User: The site on this molybdopterin synthase catalytic subunit combines an exposed strand edge, a hydrophobic patch and a charged rim. How does a binder satisfy backbone hydrogen bonds and cover nonpolar surface without leaving charges unpaired?

Target: MTEVLRATVSDQPLSVEEHAKLVENAAAGAVVTFSGVVRDHDHGRSVRELEYVGHPSAGDVVAEVVSDVLAKFTGVRAVAVSHRVGELAIGDVALAVAVSAEHRAEAFAMCSELVDEVKRRLPVWKRQVFADGTDEWVNCP

Starting minibinder, 83 residues: HREERLRREVQEFRDEVVEYVREWVSSDADIEVDVYVSEFPSPDGRLAFVLEVELYYDDDDDDGDDFGYKKFVVIYLPDDLDQ

The two are predicted to dock like this:
């Protein structure tokens, strides 16, 4: 039985290490984590900070995505997924995923598909604040 | 000697992970894949190998990605590490 330890949207800083610990499992031969990290520039402009804004349904969508993806895999033991919203600094984690599975191929395949499906389905968009104080909205659903 | 054998095994695994990441991305234009390997005792006493895979994207590529860069961490727990 696969355990979903976390499937949420959070306005608190994310720790990929915490997600990895949540999915520890005695039957697992591998743990795969993914982090999507805020970079220090976009299109040649220095980014000072970034904000993610999510539709109120975003948490339900994350849970639904995890459920849908889990149905495609066997041998997965535990899963944890969080997407950050609110204001982020450069180097902060915007998306954290951890998957433990009996074998490394299953862990990697599920982790990568979760990342793809979260990005495709999650109703969030990004607002970037640049070093000169101007801002820009990108990736609106 | 044991550590050298395990490093060789992890290097072969490293190549496998790089290939998998390249297939997942489906593009190698302006994408740089770096792999770092470290080892440490795991909480359950087995020696773990941690492969950190970082993917860097060019600023001028608009691939619709929300993230500045992507990082996978693979924790591999070989069964026969002990004496």
């Amino acid at each position: 039985m696969t355990e979903v330890l976390r499937a949420t949207v959070s306005d608190q800083p994310l720790s990929v290490e915490e997600h990895a610990k949540l999915v520890e499992n005695a039957a697992a031969g591998a743990v795969v984590t993914f982090s999507g990290v805020v970079r220090d520039h976009d299109h040649g402009r220095s980014v000072r900070e970034l904000e993610y804004v999510g539709h109120p349904s975003a948490g339900d969508v994350v849970a639904e995505v995890v459920s849908d993806v889990l149905a495609k895999f066997t041998g997965v033991r535990a899963v944890a997924v969080s997407h950050r919203v609110g204001e982020l600094a450069i180097g902060d984690v915007a998306l954290a995923v951890a998957v433990s599975a009996e074998h490394r191929a299953e862990a990697f395949a599920m982790c990568s598909e979760l990342v793809d499906e979260v990005k495709r389905r999650l109703p969030v968009w990004k607002r970037q604040v640049f070093a000169d104080g101007t801002d820009e909205w990108v990736n609106c659903p | 000697h044991r550590e050298e054998r395990l490093r060789r095994e992890v290097q072969e695994f490293r190549d496998e992970v790089v290939e998998y990441v390249r297939e997942w991305v489906s593009s190698d234009a302006d994408i740089e894949v770096d792999v770092y390997v470290s080892e440490f005792p795991s909480p359950d006493g087995r020696l773990a190998f941690v492969l950190e895979v970082e993917l860097y994207y060019d600023d001028d590529d608009d691939d619709g990605d929300d993230f500045g860069y992507k990082k996978f961490v693979v924790i591999y727990l070989p069964d026969d590490l002990d004496q």

Expert: The starting design pairs its third strand with target residues V31 to V37, lays its first helix against the target helix bearing F108, and reaches further with an acidic loop. All structures and outcomes here are computed predictions, not laboratory measurements. Each mutant is compared with the template, the best design so far. Residues are the binder's unless marked as the target's.

User: What happens with V17W and F72A?

Expert: V17 on the helix touches target F108, and F72 on the third strand sits against target F34, F108 and C111. The mutant ranks far lower, with no reliable binding pose. Alanine probably leaves a cavity, while tryptophan may crowd the helix; their effects cannot be separated.

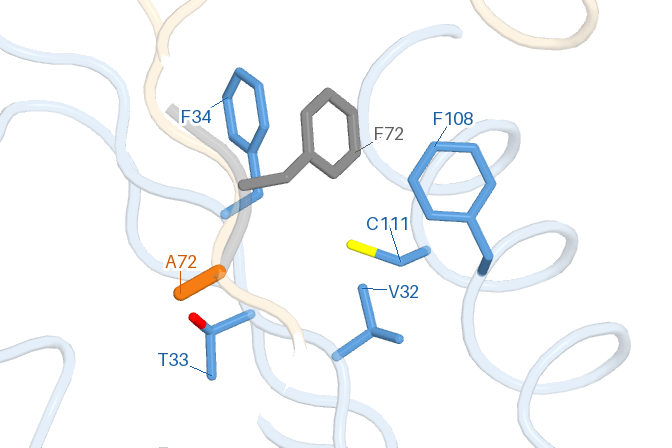
F72A near target F34, F108 and C111, with the old side chain gray, the new one orange and target residues blue. Only one of the repeated predictions is pictured each time, with dashes for its possible hydrogen bonds; only those that persist from model to model count as bonds in the text.

User: And Y57I with F72Q?

Expert: Y57, in a loop, grazes target R39, while F72 occupies the hydrophobic patch. The pair is predicted to be strongly deleterious, and the binder's placement becomes uncertain. A polar amide is plausibly a poor replacement for a ring among nonpolar neighbors.

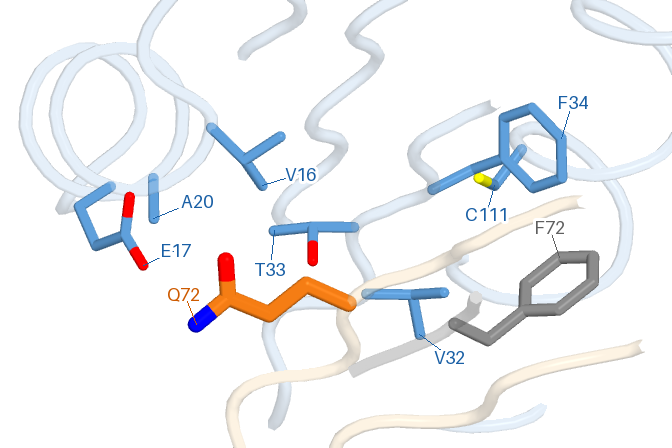
F72Q overlaid on the template's pose, near target F34 and C111.

User: What about I75T and Y76D?

Expert: Both lie on the third strand. I75 meets target V31 through backbone and side chain, and Y76 only brushes target G29 and R104. This mutant ranks higher and becomes the template. T75 keeps just the backbone hydrogen bond, while D76 forms a salt bridge with target R104. That charge pairing may explain the gain, although D59 loses its salt bridge to target R39 and neither substitution is tested alone.

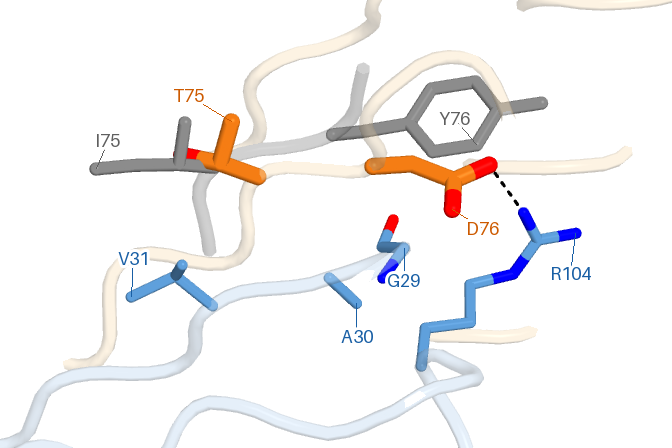
I75T and Y76D beside target G29, V31 and R104.

User: How do G64A and D66E fare?

Expert: In the acidic loop, G64 has no lasting target contact; D66 hydrogen-bonds to target Y52 and touches target K126. The prediction is strongly deleterious, without a dependable pose. The loop may need glycine's flexibility or aspartate's shorter reach, since its charge is unchanged.

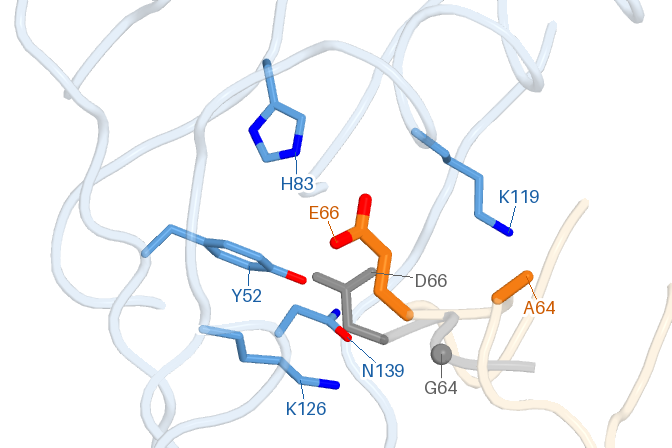
D66E and G64A with target Y52, K126 and N139.

User: What do Y20R, D66P and L77Y do together?

Expert: Y20 on the helix rests against target A105 and F108, D66 contacts target Y52 and K126, and L77 pairs its backbone with target G29. Together they rank far lower, and no convincing complex emerges. Proline could distort the loop and arginine could weaken helix packing, but the cause is unresolved.

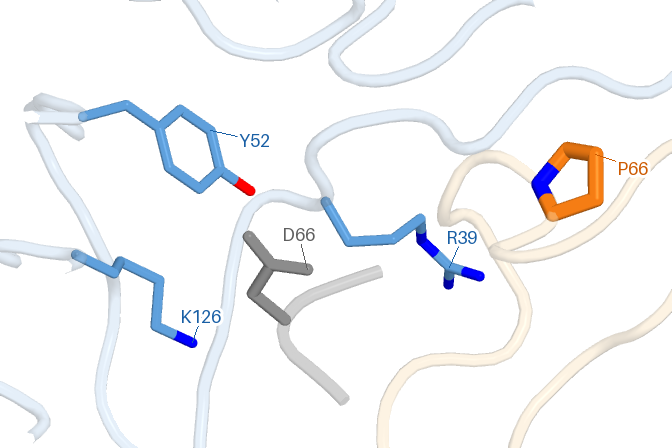
D66P overlaid on the template's pose, near target Y52 and K126.

User: And F13S, Y69F and V73I?

Expert: F13 on the helix lies against target R104; Y69 and V73 make backbone hydrogen bonds with target V37 and T33, respectively. The combination is predicted to be strongly deleterious, leaving the pose uncertain. Serine gives up a ring that can cover arginine's long side chain, a plausible cost, though the two milder substitutions may contribute.

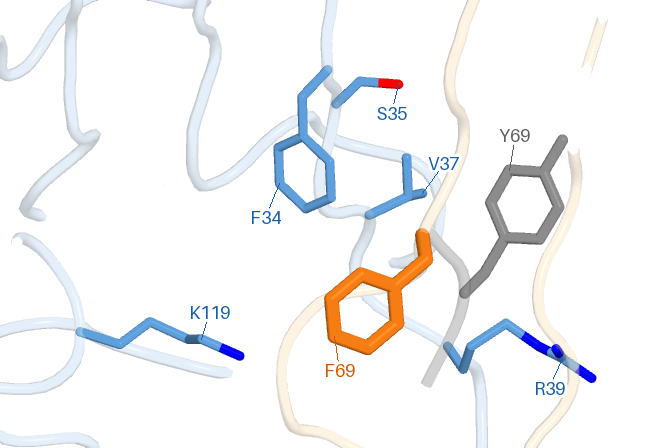
Y69F overlaid on the template's pose, beside target S35, V37 and R39.

User: What about Y20R with D60N?

Expert: Y20 covers target A105 and F108, and loop residue D60 skims target H43. This mutant ranks far lower and cannot be placed reliably. Lost aromatic packing may matter, as may making the binder less negative near a site with several basic residues.

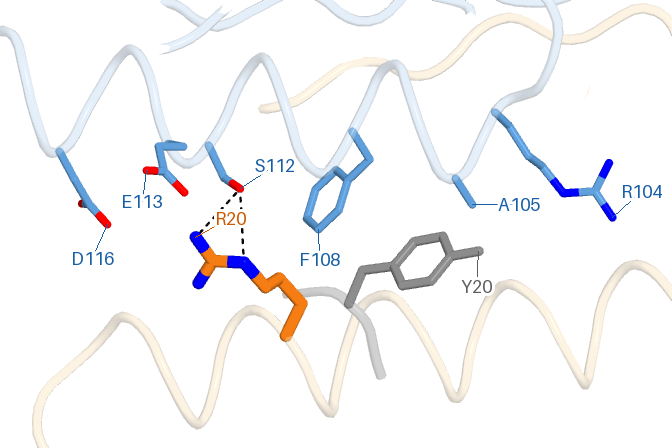
Y20R near target R104, A105 and F108.

User: How about K71R and F72Y?

Expert: K71 pairs its backbone with target S35, while F72 contacts target F34, F108, C111 and, in this template, S112. The result is strongly deleterious in the prediction, with no trustworthy pose. Tyrosine keeps the ring, so the patch may lack room or a partner for its hydroxyl.

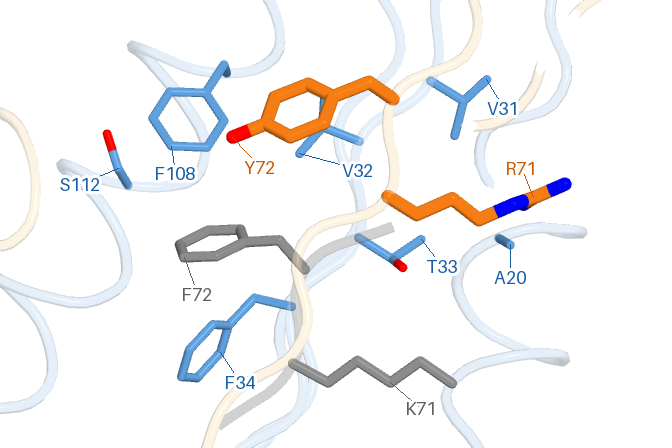
F72Y and K71R overlaid on the template's pose, near target F34, F108 and S112.

User: What follows from G45P, K71R and L77Y?

Expert: G45 is in a loop with no steady hold on the target; K71 and L77 pair with target S35 and G29. The set is predicted to be beneficial and becomes the template. R71 and Y77 keep the same contacts and P45 adds none, so contacts do not explain the gain. Proline might stiffen its loop. Tolerance of R71 here also points toward F72Y as the previous mutant's problem.

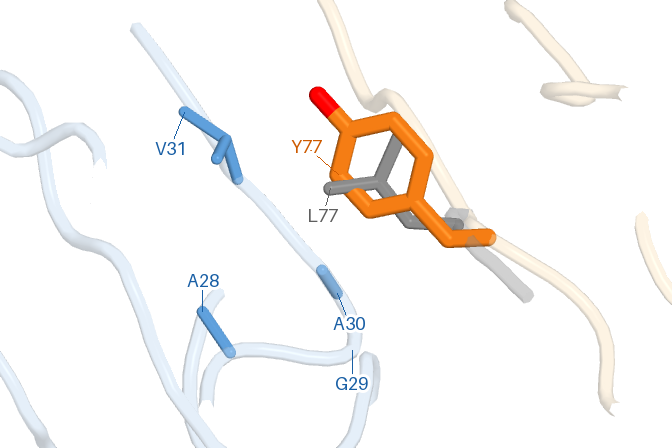
L77Y beside target A28, G29 and A30.

User: And Y57W with D76G?

Expert: Y57 has no persistent contact in this template, whereas D76 forms the salt bridge to target R104. The mutant ranks far lower, with its pose unresolved. Glycine removes the charge and probably loosens the strand, although the bulky tryptophan could also interfere.

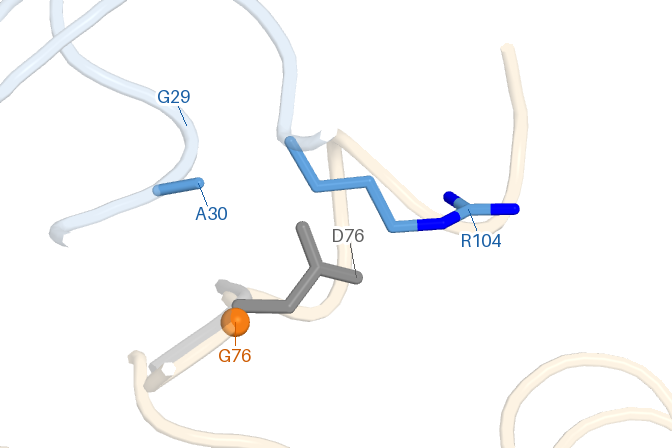
D76G near target G29, A30 and R104.

User: What do F67E and Y77T change?

Expert: F67 reaches from the loop to target F34, G36, A94, L95 and K119; Y77 lies against target G29. This pair ranks lower. E67 gains a salt bridge with target K119 and still touches target G36, but loses the other packing. T77 keeps its backbone pairing and trades packing for another hydrogen bond to target G29. The new polar contacts apparently fail to repay the lost nonpolar burial.

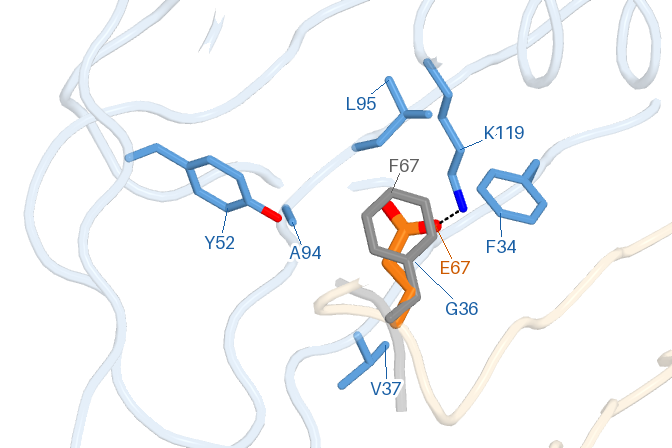
F67E among target F34, G36, A94, L95 and K119.

User: What about Y69H and K70E?

Expert: Y69 pairs with and leans on target V37. K70 touches target F34 but sits near another positive charge, target K119. The mutant ranks higher and is carried forward as the template. H69 preserves its position's contacts, and E70 keeps the packing while forming a salt bridge with target K119. Turning repulsion into attraction is the likely benefit, though it is not isolated, and G68 loses a backbone hydrogen bond to target V37.

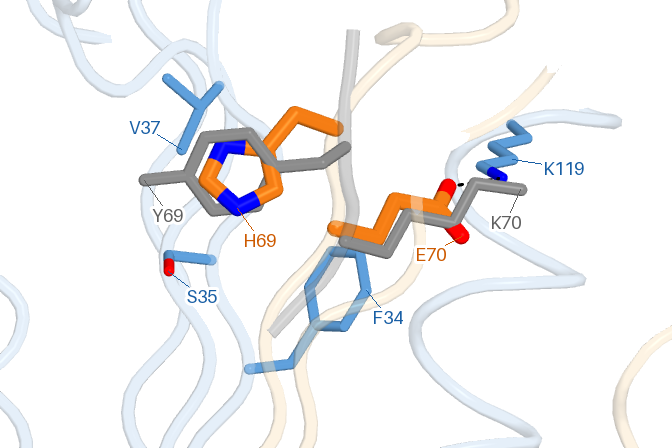
Y69H and K70E with target F34, V37 and K119.

User: How do V73H and T75Y fare?

Expert: V73 and T75 hydrogen-bond through their backbones to target T33 and V31. The substitutions are predicted to be deleterious. Both bonds persist, Y75 adds packing against target V31, and F40 now touches target A20, E24 and V31. These added contacts do not explain the decline; losing valine's strong preference for strands is one possibility.

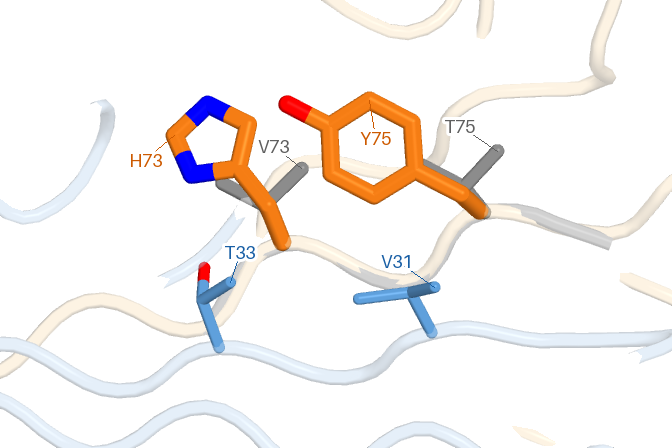
T75Y and V73H opposite target V31 and T33.

User: And E9H with Y20R?

Expert: On the helix, E9 makes no stable target contact, while Y20 meets target A105 and F108. The mutant ranks lower. H9 grazes target R104, and R20 retains only target F108. E16 loses its salt bridge to target R104, V21 its contact with target F108, and W24 its hydrogen bond to target S112. Although V17 gains contact with target F108, the helix seems less well seated.

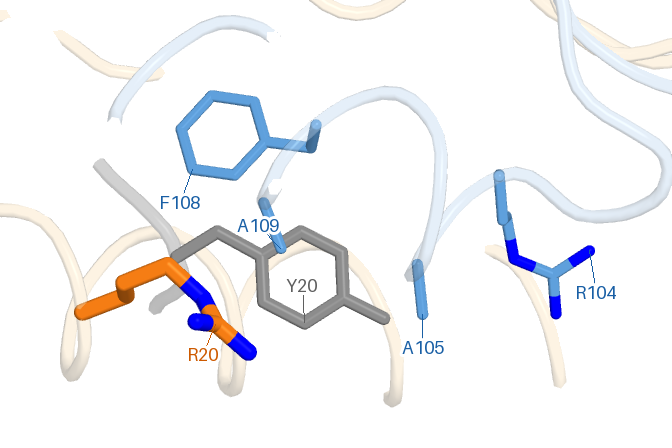
Y20R beside target A105, F108 and A109.

User: What happens with F13H and V17K?

Expert: F13 rests against target R104, which V17 only just reaches. The pair is predicted to be strongly deleterious, with no credible pose. Lysine probably brings positive charge too near that arginine, while histidine offers less nonpolar surface than phenylalanine.

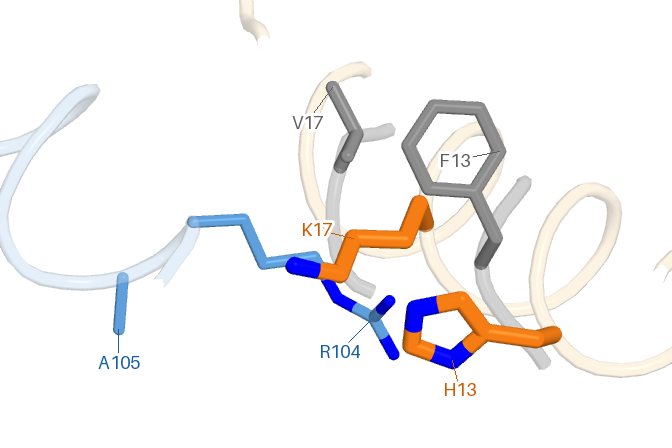
V17K and F13H overlaid on the template's pose, near target R104 and A105.

User: What about Y20R with D63G?

Expert: Y20 contacts target A105 and F108; loop residue D63 has no regular target partner. The prediction is neutral, and the template stays. R20 keeps both contacts, presumably using its aliphatic stem. Arginine can therefore be accommodated here, so the earlier declines with Y20R may depend on the accompanying substitutions or the template.

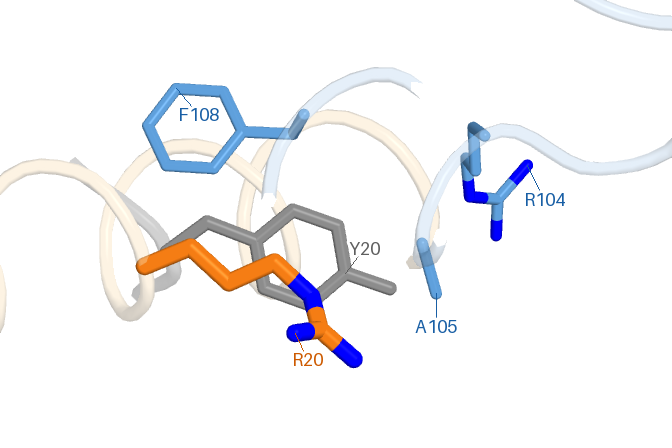
Y20R with target R104, A105 and F108.

User: And V25A, V35L and Y57P?

Expert: V25 in a loop and V35 on the first strand lack steady target contacts, and Y57 brushes target R39. This mutant ranks about the same and is not kept. A25 and L35 add no contacts, and P57 remains marginal, suggesting that these positions contribute little to the interface.

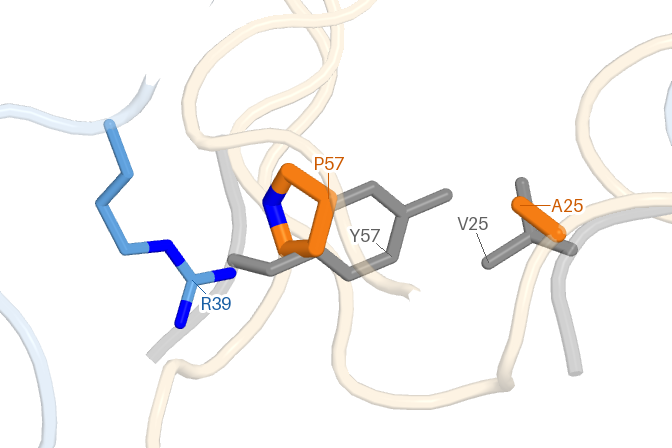
Y57P and V25A, shown with target R39.

User: What do Y57N, H69I and F72K do?

Expert: Y57 lightly touches target R39, H69 pairs with target V37, and F72 nestles against target F34, F108 and C111. The mutant ranks far lower, without a reliable pose. Burying lysine's charge in that patch is the likeliest cost, consistent with every other mutant that replaces F72, though none changes it alone.

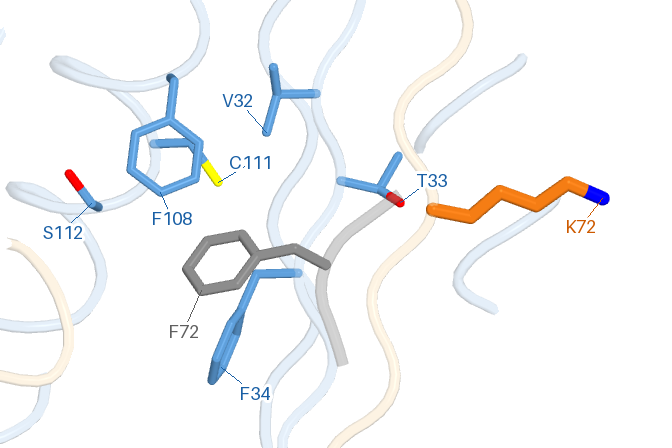
F72K overlaid on the template's pose, near target F34, F108 and C111.

User: Which design ranks highest overall?

Expert: It is the template carrying G45P, Y69H, K70E, K71R, I75T, Y76D and L77Y, which ranks far higher than the start and has a confidently predicted interface.

Its sequence: HREERLRREVQEFRDEVVEYVREWVSSDADIEVDVYVSEFPSPDPRLAFVLEVELYYDDDDDDGDDFGHERFVVTDYPDDLDQ

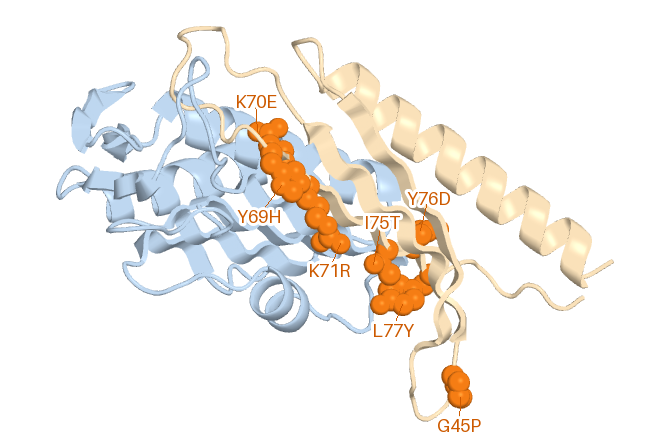
The whole final complex, with the target pale blue, the binder pale orange and side chains that differ from the start as orange spheres.

User: What does this target want from a binder?

Expert: The predictions favor a strand whose positions 69, 71, 73, 75 and 77 pair by backbone with target V37, S35, T33, V31 and G29. They favor phenylalanine at 72, against target F34, F108 and C111, and at 67, against target F34, A94 and L95. The helix adds largely nonpolar cover: F13 on target R104, Y20 and V21 on target F108, and W24 on target S112, V115 and D116. Around this core, acidic side chains suit the basic rim, with E70 facing target K119 and both E16 and D76 facing target R104.

Because substitutions come in groups, the cautions are inferences. The predictions disfavor shrinking F72 or adding polarity there, trading F67's packing for a salt bridge, putting positive charge beside target R104 or K119, placing glycine at 76, and disturbing the loop around G64 and D66. Charge pairs appear most useful when they leave the hydrophobic core and strand pairing intact.